Side-chain changes in a minibinder against a LuxR-type protein

The target was an HTH luxR-type domain-containing protein from Dyadobacter, or possibly one domain of it.

Target sequence: MSENSLLTFLDNNNSWQDLAQLLRLTKREWEVVVLLSRGLGTSDIATIICVEPKSVDNYRCKIAGKLKLKGRNKLFFYCLYNRDMLEQIYRQLLSI

Starting binder, 90 residues: PSDEEEAAMIVKDLMETGLNIVAEILKESFTSDHSDEYQDRGLAVFDALAEALDLYEKKPSLKTAGEAIKKFAKGAKRAEKEFLKRIAAQ

In silico complex, binder last:
């Protein structure tokens, strides 16, 4: 049986609504989330994904809205705190 | 196993199978030229799964376990039909 990170997420006492929010993230938004989870800031992320820093700020705003995270640094803290889970889901959806 | 135990096993299998289907569709959304269509399909299948499981949870039984499978299959087929329609319109 292959391991399913979405099932694991729900088994860890997370809600279906929380998972639905993560599944609405686009490929570009997932790239930003994972880089935030690794402790990178807006300017470093912009360089890595080859966009202007303003574009990264727009991605972060859109992600925060989808995840219903209010507050200036809530997204950054959320990504850092949930790094392992977010990377597992990302690997399943975008890898390889 | 009792009827309740058998129903719970059926629904657990439905949940695992359904989430695997959702994941495979969403993987396609990240590599396809039809990214939006695949994402919408994956989320629709996810919603169908959640609704099917809720139908069982409200009145757990072998009957509602069977109805949940049927409801999920119907929702997944509807999502596929809408997906194909949108692809054809491009």
């Amino acid at each position: 049986m292959s391991e399913n990170s979405l099932l694991t997420f729900l088994d860890n006492n997370n809600s279906w609504q929380d998972l639905a929010q993560l599944l609405r993230l686009t490929k570009r938004e997932w790239e930003v989330v994972v880089l935030l989870s690794r402790g990178l800031g807006t300017s470093d992320i912009a360089t890595i994904i080859c966009v202007e820093p303003k574009s990264v700020d727009n991605y972060r705003c859109k992600i925060a809205g989808k995840l219903k995270l209010k507050g200036r640094n809530k997204l950054f803290f959320y990504c850092l705190y949930n790094r392992d889970m977010l990377e597992q889901i990302y690997r399943q959806l975008l890898s390889i | 196993p009792s009827d309740e135990e058998e129903a719970a096993m059926i629904v657990k299998d439905l949940m695992e199978t359904g989430l695997n289907i959702v994941a495979e569709i969403l993987k396609e959304s990240f590599t396809s030229d039809h990214s939006d269509e695949y994402q919408d399909r994956g989320l629709a299948v996810f919603d169908a799964l959640a609704e099917a499981l809720d139908l069982y949870e409200k009145k757990p039984s072998l009957k509602t376990a069977g109805e949940a499978i049927k409801k999920f299959a119907k929702g997944a087929k509807r999502a596929e039909k809408e997906f194909l329609k949108r692809i054809a319109a491009q």

The site was largely helical and included target Leu6, Leu7, Leu10 and Trp16, the stretch from Leu19 to Trp30, and Gln92 to Leu94 near the C-terminus. The binder faced it with helices 1 and 2. Every structure and outcome described here was computed, and none was measured. Each round started from the best design so far and was judged against it.

1. The change T31R replaced binder Thr31, a helix 1 residue with no steady hold on the target. With it applied, predicted binding went up, and the change was kept. Arg31 made no lasting contact either, so the contacts did not explain the gain.

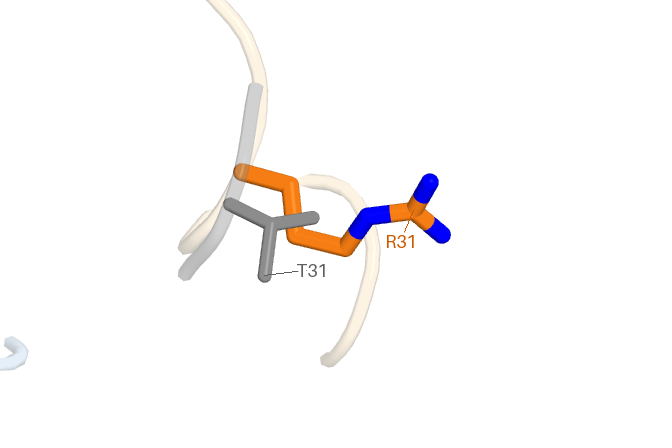
T31R, with the old side chain gray and the new one orange; target residues, blue in the close-ups, are too distant to appear here. The close-ups each come from a single predicted structure, whose polar contacts are dashed; the text goes by what most predictions agree on, which may be fewer bonds.

2. L19F+N20K altered binder Leu19, which lay against target Leu6, Leu7, Leu10 and Trp16, and binder Asn20, which hydrogen-bonded to target Asn4. When the pair was modeled, the complex was strongly destabilized. No reliable binding arrangement emerged. Crowding by the ring or loss of the asparagine's hydrogen bond may have contributed, but this round could not separate them.

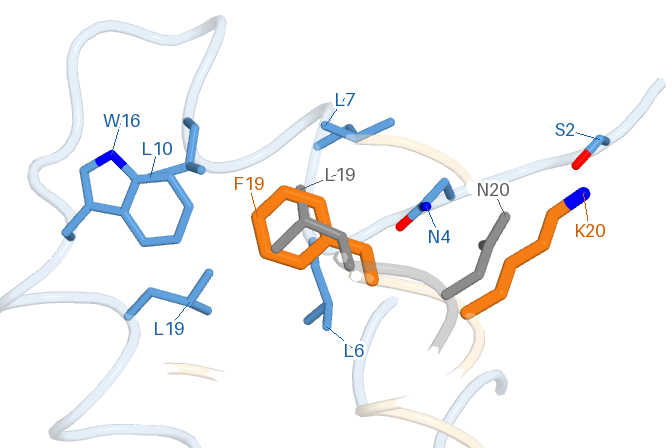
L19F+N20K, with target residues including Asn4, Leu6, Leu7, Leu10 and Trp16.

3. K27L put leucine in place of binder Lys27, which rested on target Gln92 and Leu93 from helix 1. Predicted affinity turned out lower. The leucine touched target Leu93, Leu94 and Ile96, while binder Gln39 lost its packing against target Arg24. Added nonpolar contact here apparently did not make up for adjustments elsewhere.

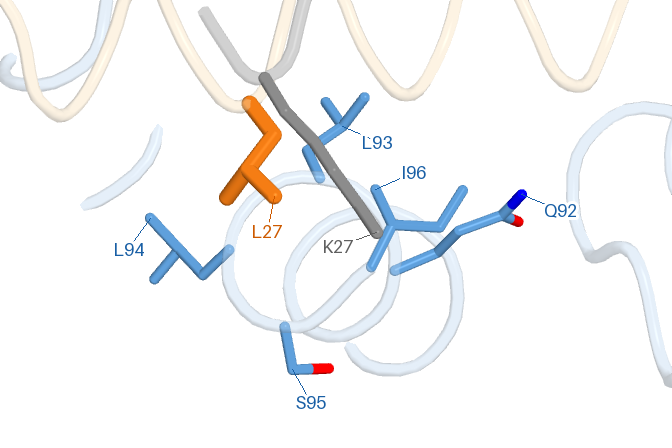
K27L beside target Gln92 through Ile96.

4. L19Y changed only binder Leu19, the helix 1 residue set among target Leu6, Leu7, Leu10 and Trp16. In predicted binding, the variant was severely impaired. It could not be placed on the target with confidence. Together with round 2, this suggested a hydrophobic space that accommodated leucine but not a larger, rigid ring.

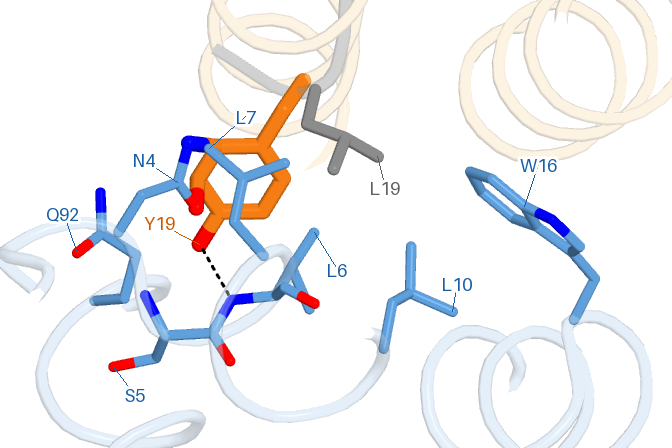
L19Y, with target residues including Leu6, Leu7, Leu10 and Trp16.

5. K12R exchanged one positive side chain for another on helix 1, where binder Lys12 had no consistent target partner. The computed effect on affinity was beneficial, and the change was carried forward. Arg12 leaned on target Leu7 and formed a salt bridge with target Asp11. Its longer reach and broad guanidinium group probably made the carboxylate easier to engage.

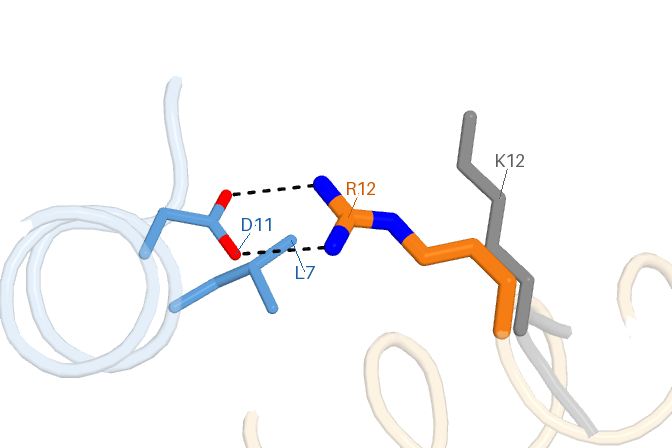
K12R with target Leu7 and Asp11.

6. K27S shortened binder Lys27, the neighbor of target Gln92 and Leu93. The variant was predicted to outperform the best design so far and took its place. Ser27 hydrogen-bonded to target Ser95 and the backbone of target Leu93. Binder Leu26 gained contact with target Leu93, binder Phe30 traded target Leu94 for Trp30, and the backbone of binder Glu16 bonded to target Asn4. A small hydroxyl side chain plausibly let the helix settle closer.

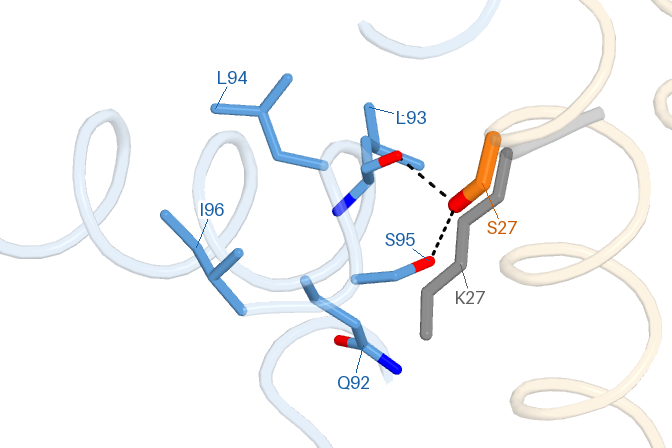
K27S alongside target Gln92, Leu93, Leu94, Ser95 and Ile96.

7. F30V removed the ring of binder Phe30, which extended from helix 1 to target Lys27, Trp30, Tyr90 and Leu93. With this change, predicted binding went down sharply. Valine reached only target Lys27 and Leu94, and hydrogen bonds vanished between binder Ser27 and target Ser95 and between binder Gln39 and the target Leu25 backbone. Valine was probably too small to fill the ring's space.

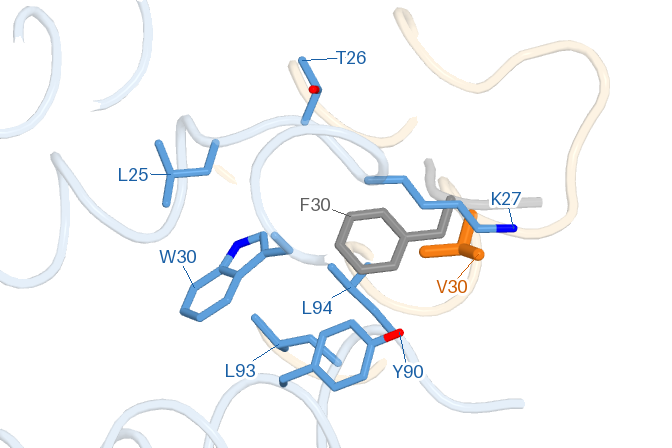
F30V, with target residues including Lys27, Trp30, Tyr90, Leu93 and Leu94.

8. R12Y replaced binder Arg12, which touched target Leu7 and paired with target Asp11. When it was modeled, the complex was destabilized. Tyrosine kept the Leu7 contact but could not form the salt bridge, pointing to charge pairing as arginine's likely contribution.

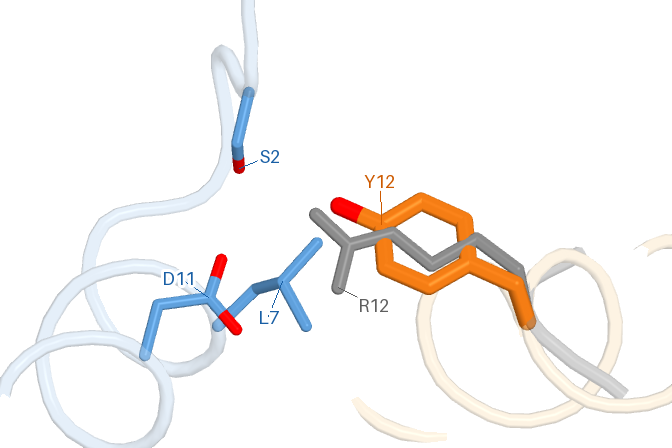
R12Y near target Ser2, Leu7 and Asp11.

9. M15W enlarged binder Met15, a helix 1 residue lying against target Leu7, Leu10 and Trp16. Computed affinity turned out much lower. Tryptophan touched the same residues, so the contacts alone gave no explanation. A rigid indole may have fitted them less comfortably than flexible methionine.

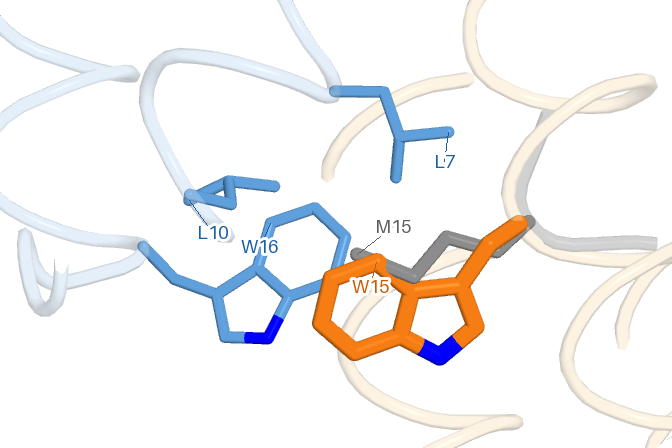
M15W with target Leu7, Leu10 and Trp16.

10. A23W+F46Q involved both helices. Binder Ala23 had touched target Gln92, and binder Phe46 had covered target Trp16, Leu19, Ala20 and Leu23. Modeled binding was greatly impaired, and no dependable placement was found. Tryptophan may have crowded the interface, and glutamine may have left a hydrophobic patch poorly covered, but neither change was tested alone.

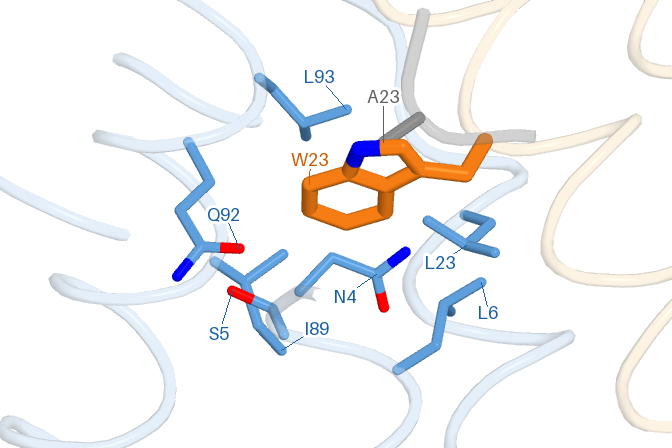
A23W, with target residues including Leu6, Leu23, Gln92 and Leu93.

11. S27R replaced binder Ser27, then hydrogen-bonded to target Ser95 and the target Leu93 backbone. The predicted effect on affinity was strongly detrimental. Arginine bonded to the backbone of target Gln92 and lay against Leu93, but binder Phe30 lost target Trp30 and Tyr90, and binder Gln39 lost its bond to target Leu25. The long side chain seemed to unseat the nearby ring.

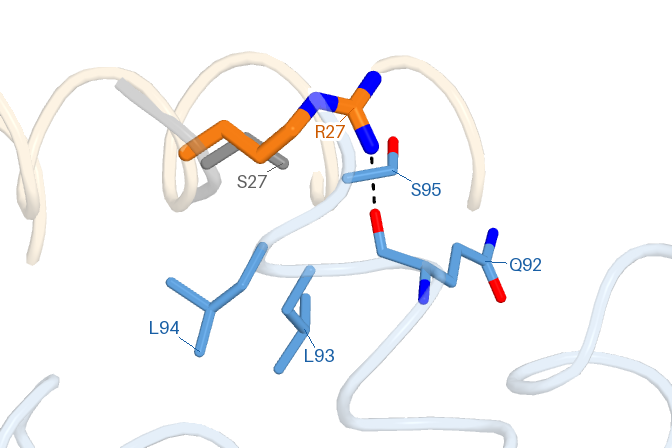
S27R beside target Gln92 through Ser95.

12. L43F introduced a ring on helix 2, where binder Leu43 met target Leu23 and Arg24. The variant was predicted to underperform the best design so far. Phe43 kept those partners and added target Ala20, but binder Gln39 lost its hydrogen bonds to the backbone of target Leu23, Arg24 and Leu25. The extra bulk probably displaced this polar contact.

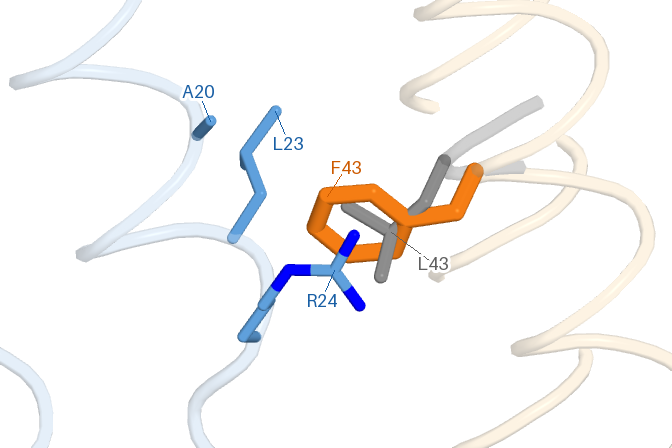
L43F with target Ala20, Leu23 and Arg24.

13. F30H substituted histidine for binder Phe30, which sat among target Lys27, Trp30, Tyr90 and Leu93. Once it was applied, expected binding fell steeply. His30 touched only target Thr26 and Leu94, and the hydrogen bonds lost in round 7 disappeared again. A smaller, more polar ring apparently could not stand in for phenylalanine.

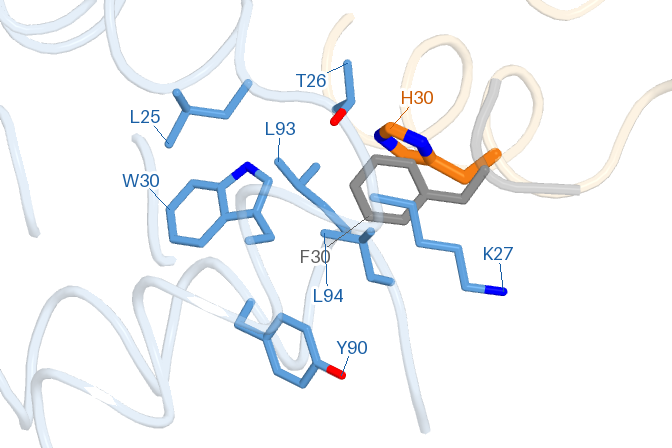
F30H, with target residues including Thr26, Trp30, Tyr90 and Leu94.

14. E51S+L53V altered helix 2, where binder Glu51 had no regular target contact and binder Leu53 touched target Trp16. The modeled complex was stabilized, and both changes were kept. Ser51 likewise lacked a partner, and Val53 still met Trp16. Binder Phe30 regained target Leu94, while contacts lapsed between binder Met15 and target Leu10, binder Leu19 and target Trp16, and binder Gln39 and the target Leu23 backbone. These shifts did not clearly explain the gain, and neither change could be credited alone.

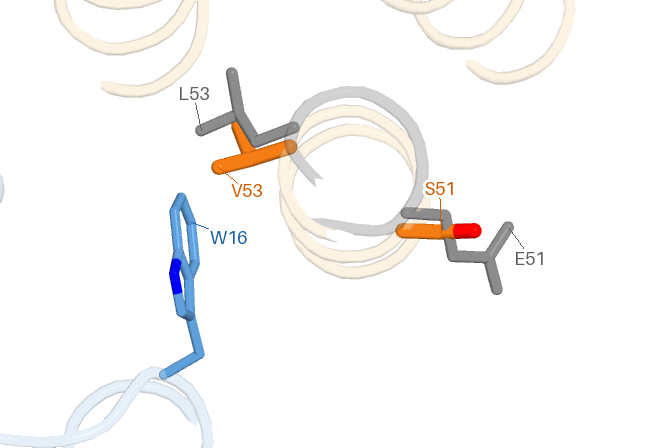
E51S+L53V with target Trp16.

15. R41F replaced binder Arg41, a helix 2 residue without a persistent target contact. Predicted affinity turned out about the same, and the change was not adopted. Phe41 also found no partner, consistent with a position outside the interface.

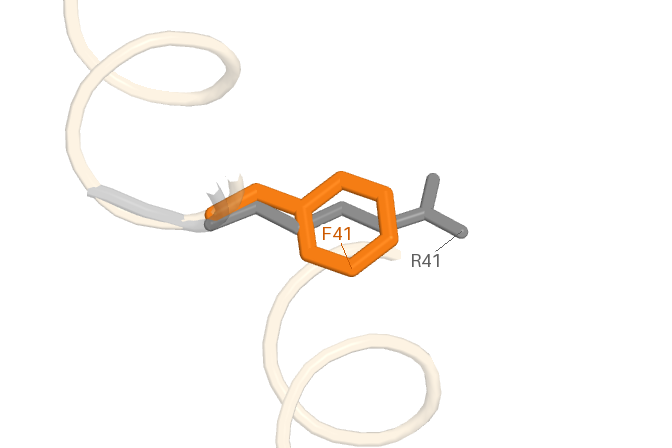
R41F, with no target residue near enough to be drawn.

16. F30I placed isoleucine at binder Phe30, by then in contact with target Lys27, Trp30, Tyr90, Leu93 and Leu94. Computed binding was heavily impaired. Only the Lys27 and Leu94 contacts survived, although new hydrogen bonds joined binder Asn20 to target Gln92 and binder Arg31 to the target Leu94 backbone. Like valine and histidine, isoleucine missed target Trp30 and Tyr90, suggesting that the position needed reach as well as hydrophobicity.

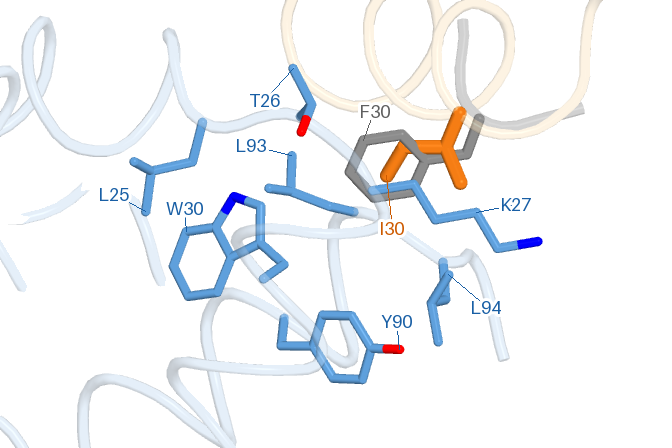
F30I, with target residues including Lys27, Trp30, Tyr90 and Leu94.

17. S27K restored lysine in place of binder Ser27, which hydrogen-bonded to the target Leu93 backbone. The expected effect on affinity was detrimental. Lysine touched Leu93 without that bond, and binder Phe30 gained target Thr26 but lost Trp30 and Tyr90. As with arginine, a long side chain here appeared to shift the ring away from its aromatic partners.

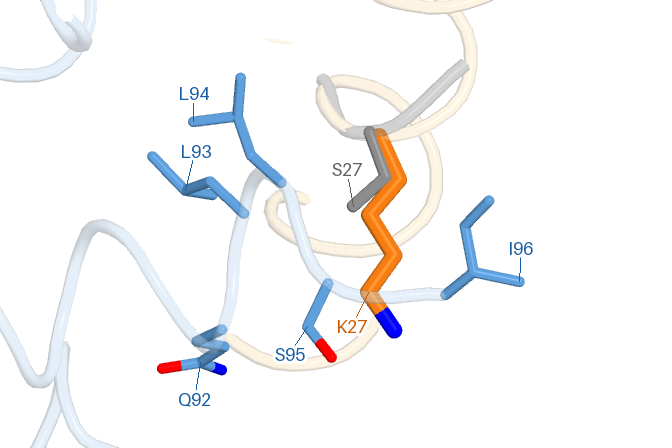
S27K next to target Gln92 through Ile96.

The best design overall came from round 14. It carried K12R+K27S+T31R+E51S+L53V and was predicted to bind far better than the start, with a confidently modeled interface.

Final sequence: PSDEEEAAMIVRDLMETGLNIVAEILSESFRSDHSDEYQDRGLAVFDALASAVDLYEKKPSLKTAGEAIKKFAKGAKRAEKEFLKRIAAQ

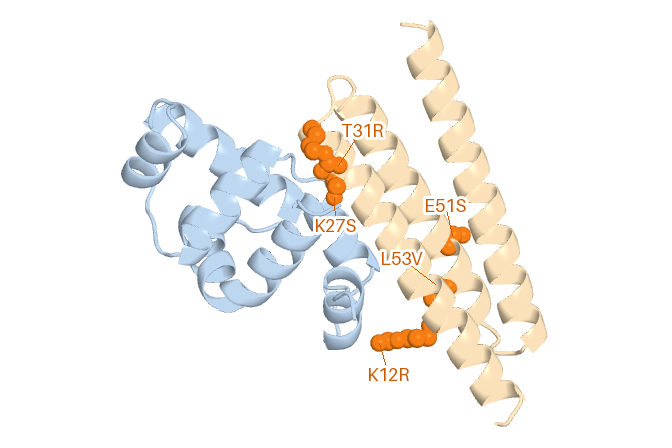
The whole final complex, with the target pale blue, the binder pale orange and the side chains that differ from the start as orange spheres.

For this target, the predictions favored a closely fitted hydrophobic face with polar contacts around it. On binder helix 1, that meant methionine at 15 and leucine at 19 against the target's N-terminal leucines, and phenylalanine at 30 reaching target Trp30 and Tyr90. On helix 2, binder Leu43 and Phe46 covered target Leu23, while binder Phe46, Leu49, Ala50 and Val53 gathered around target Trp16. The favored polar residues were binder Arg12, paired with target Asp11, and the small binder Ser27, bonded to the target Leu93 backbone, with room left for binder Gln39 to reach the target Arg24 backbone. Binder Arg31 and the Ser51 and Val53 pair were also favored, for unclear reasons.

The predictions argued against aromatic rings at binder positions 12, 15, 19 and 43, long or nonpolar side chains at 27, and smaller residues at 30. They also disfavored tryptophan at 23 combined with glutamine at 46.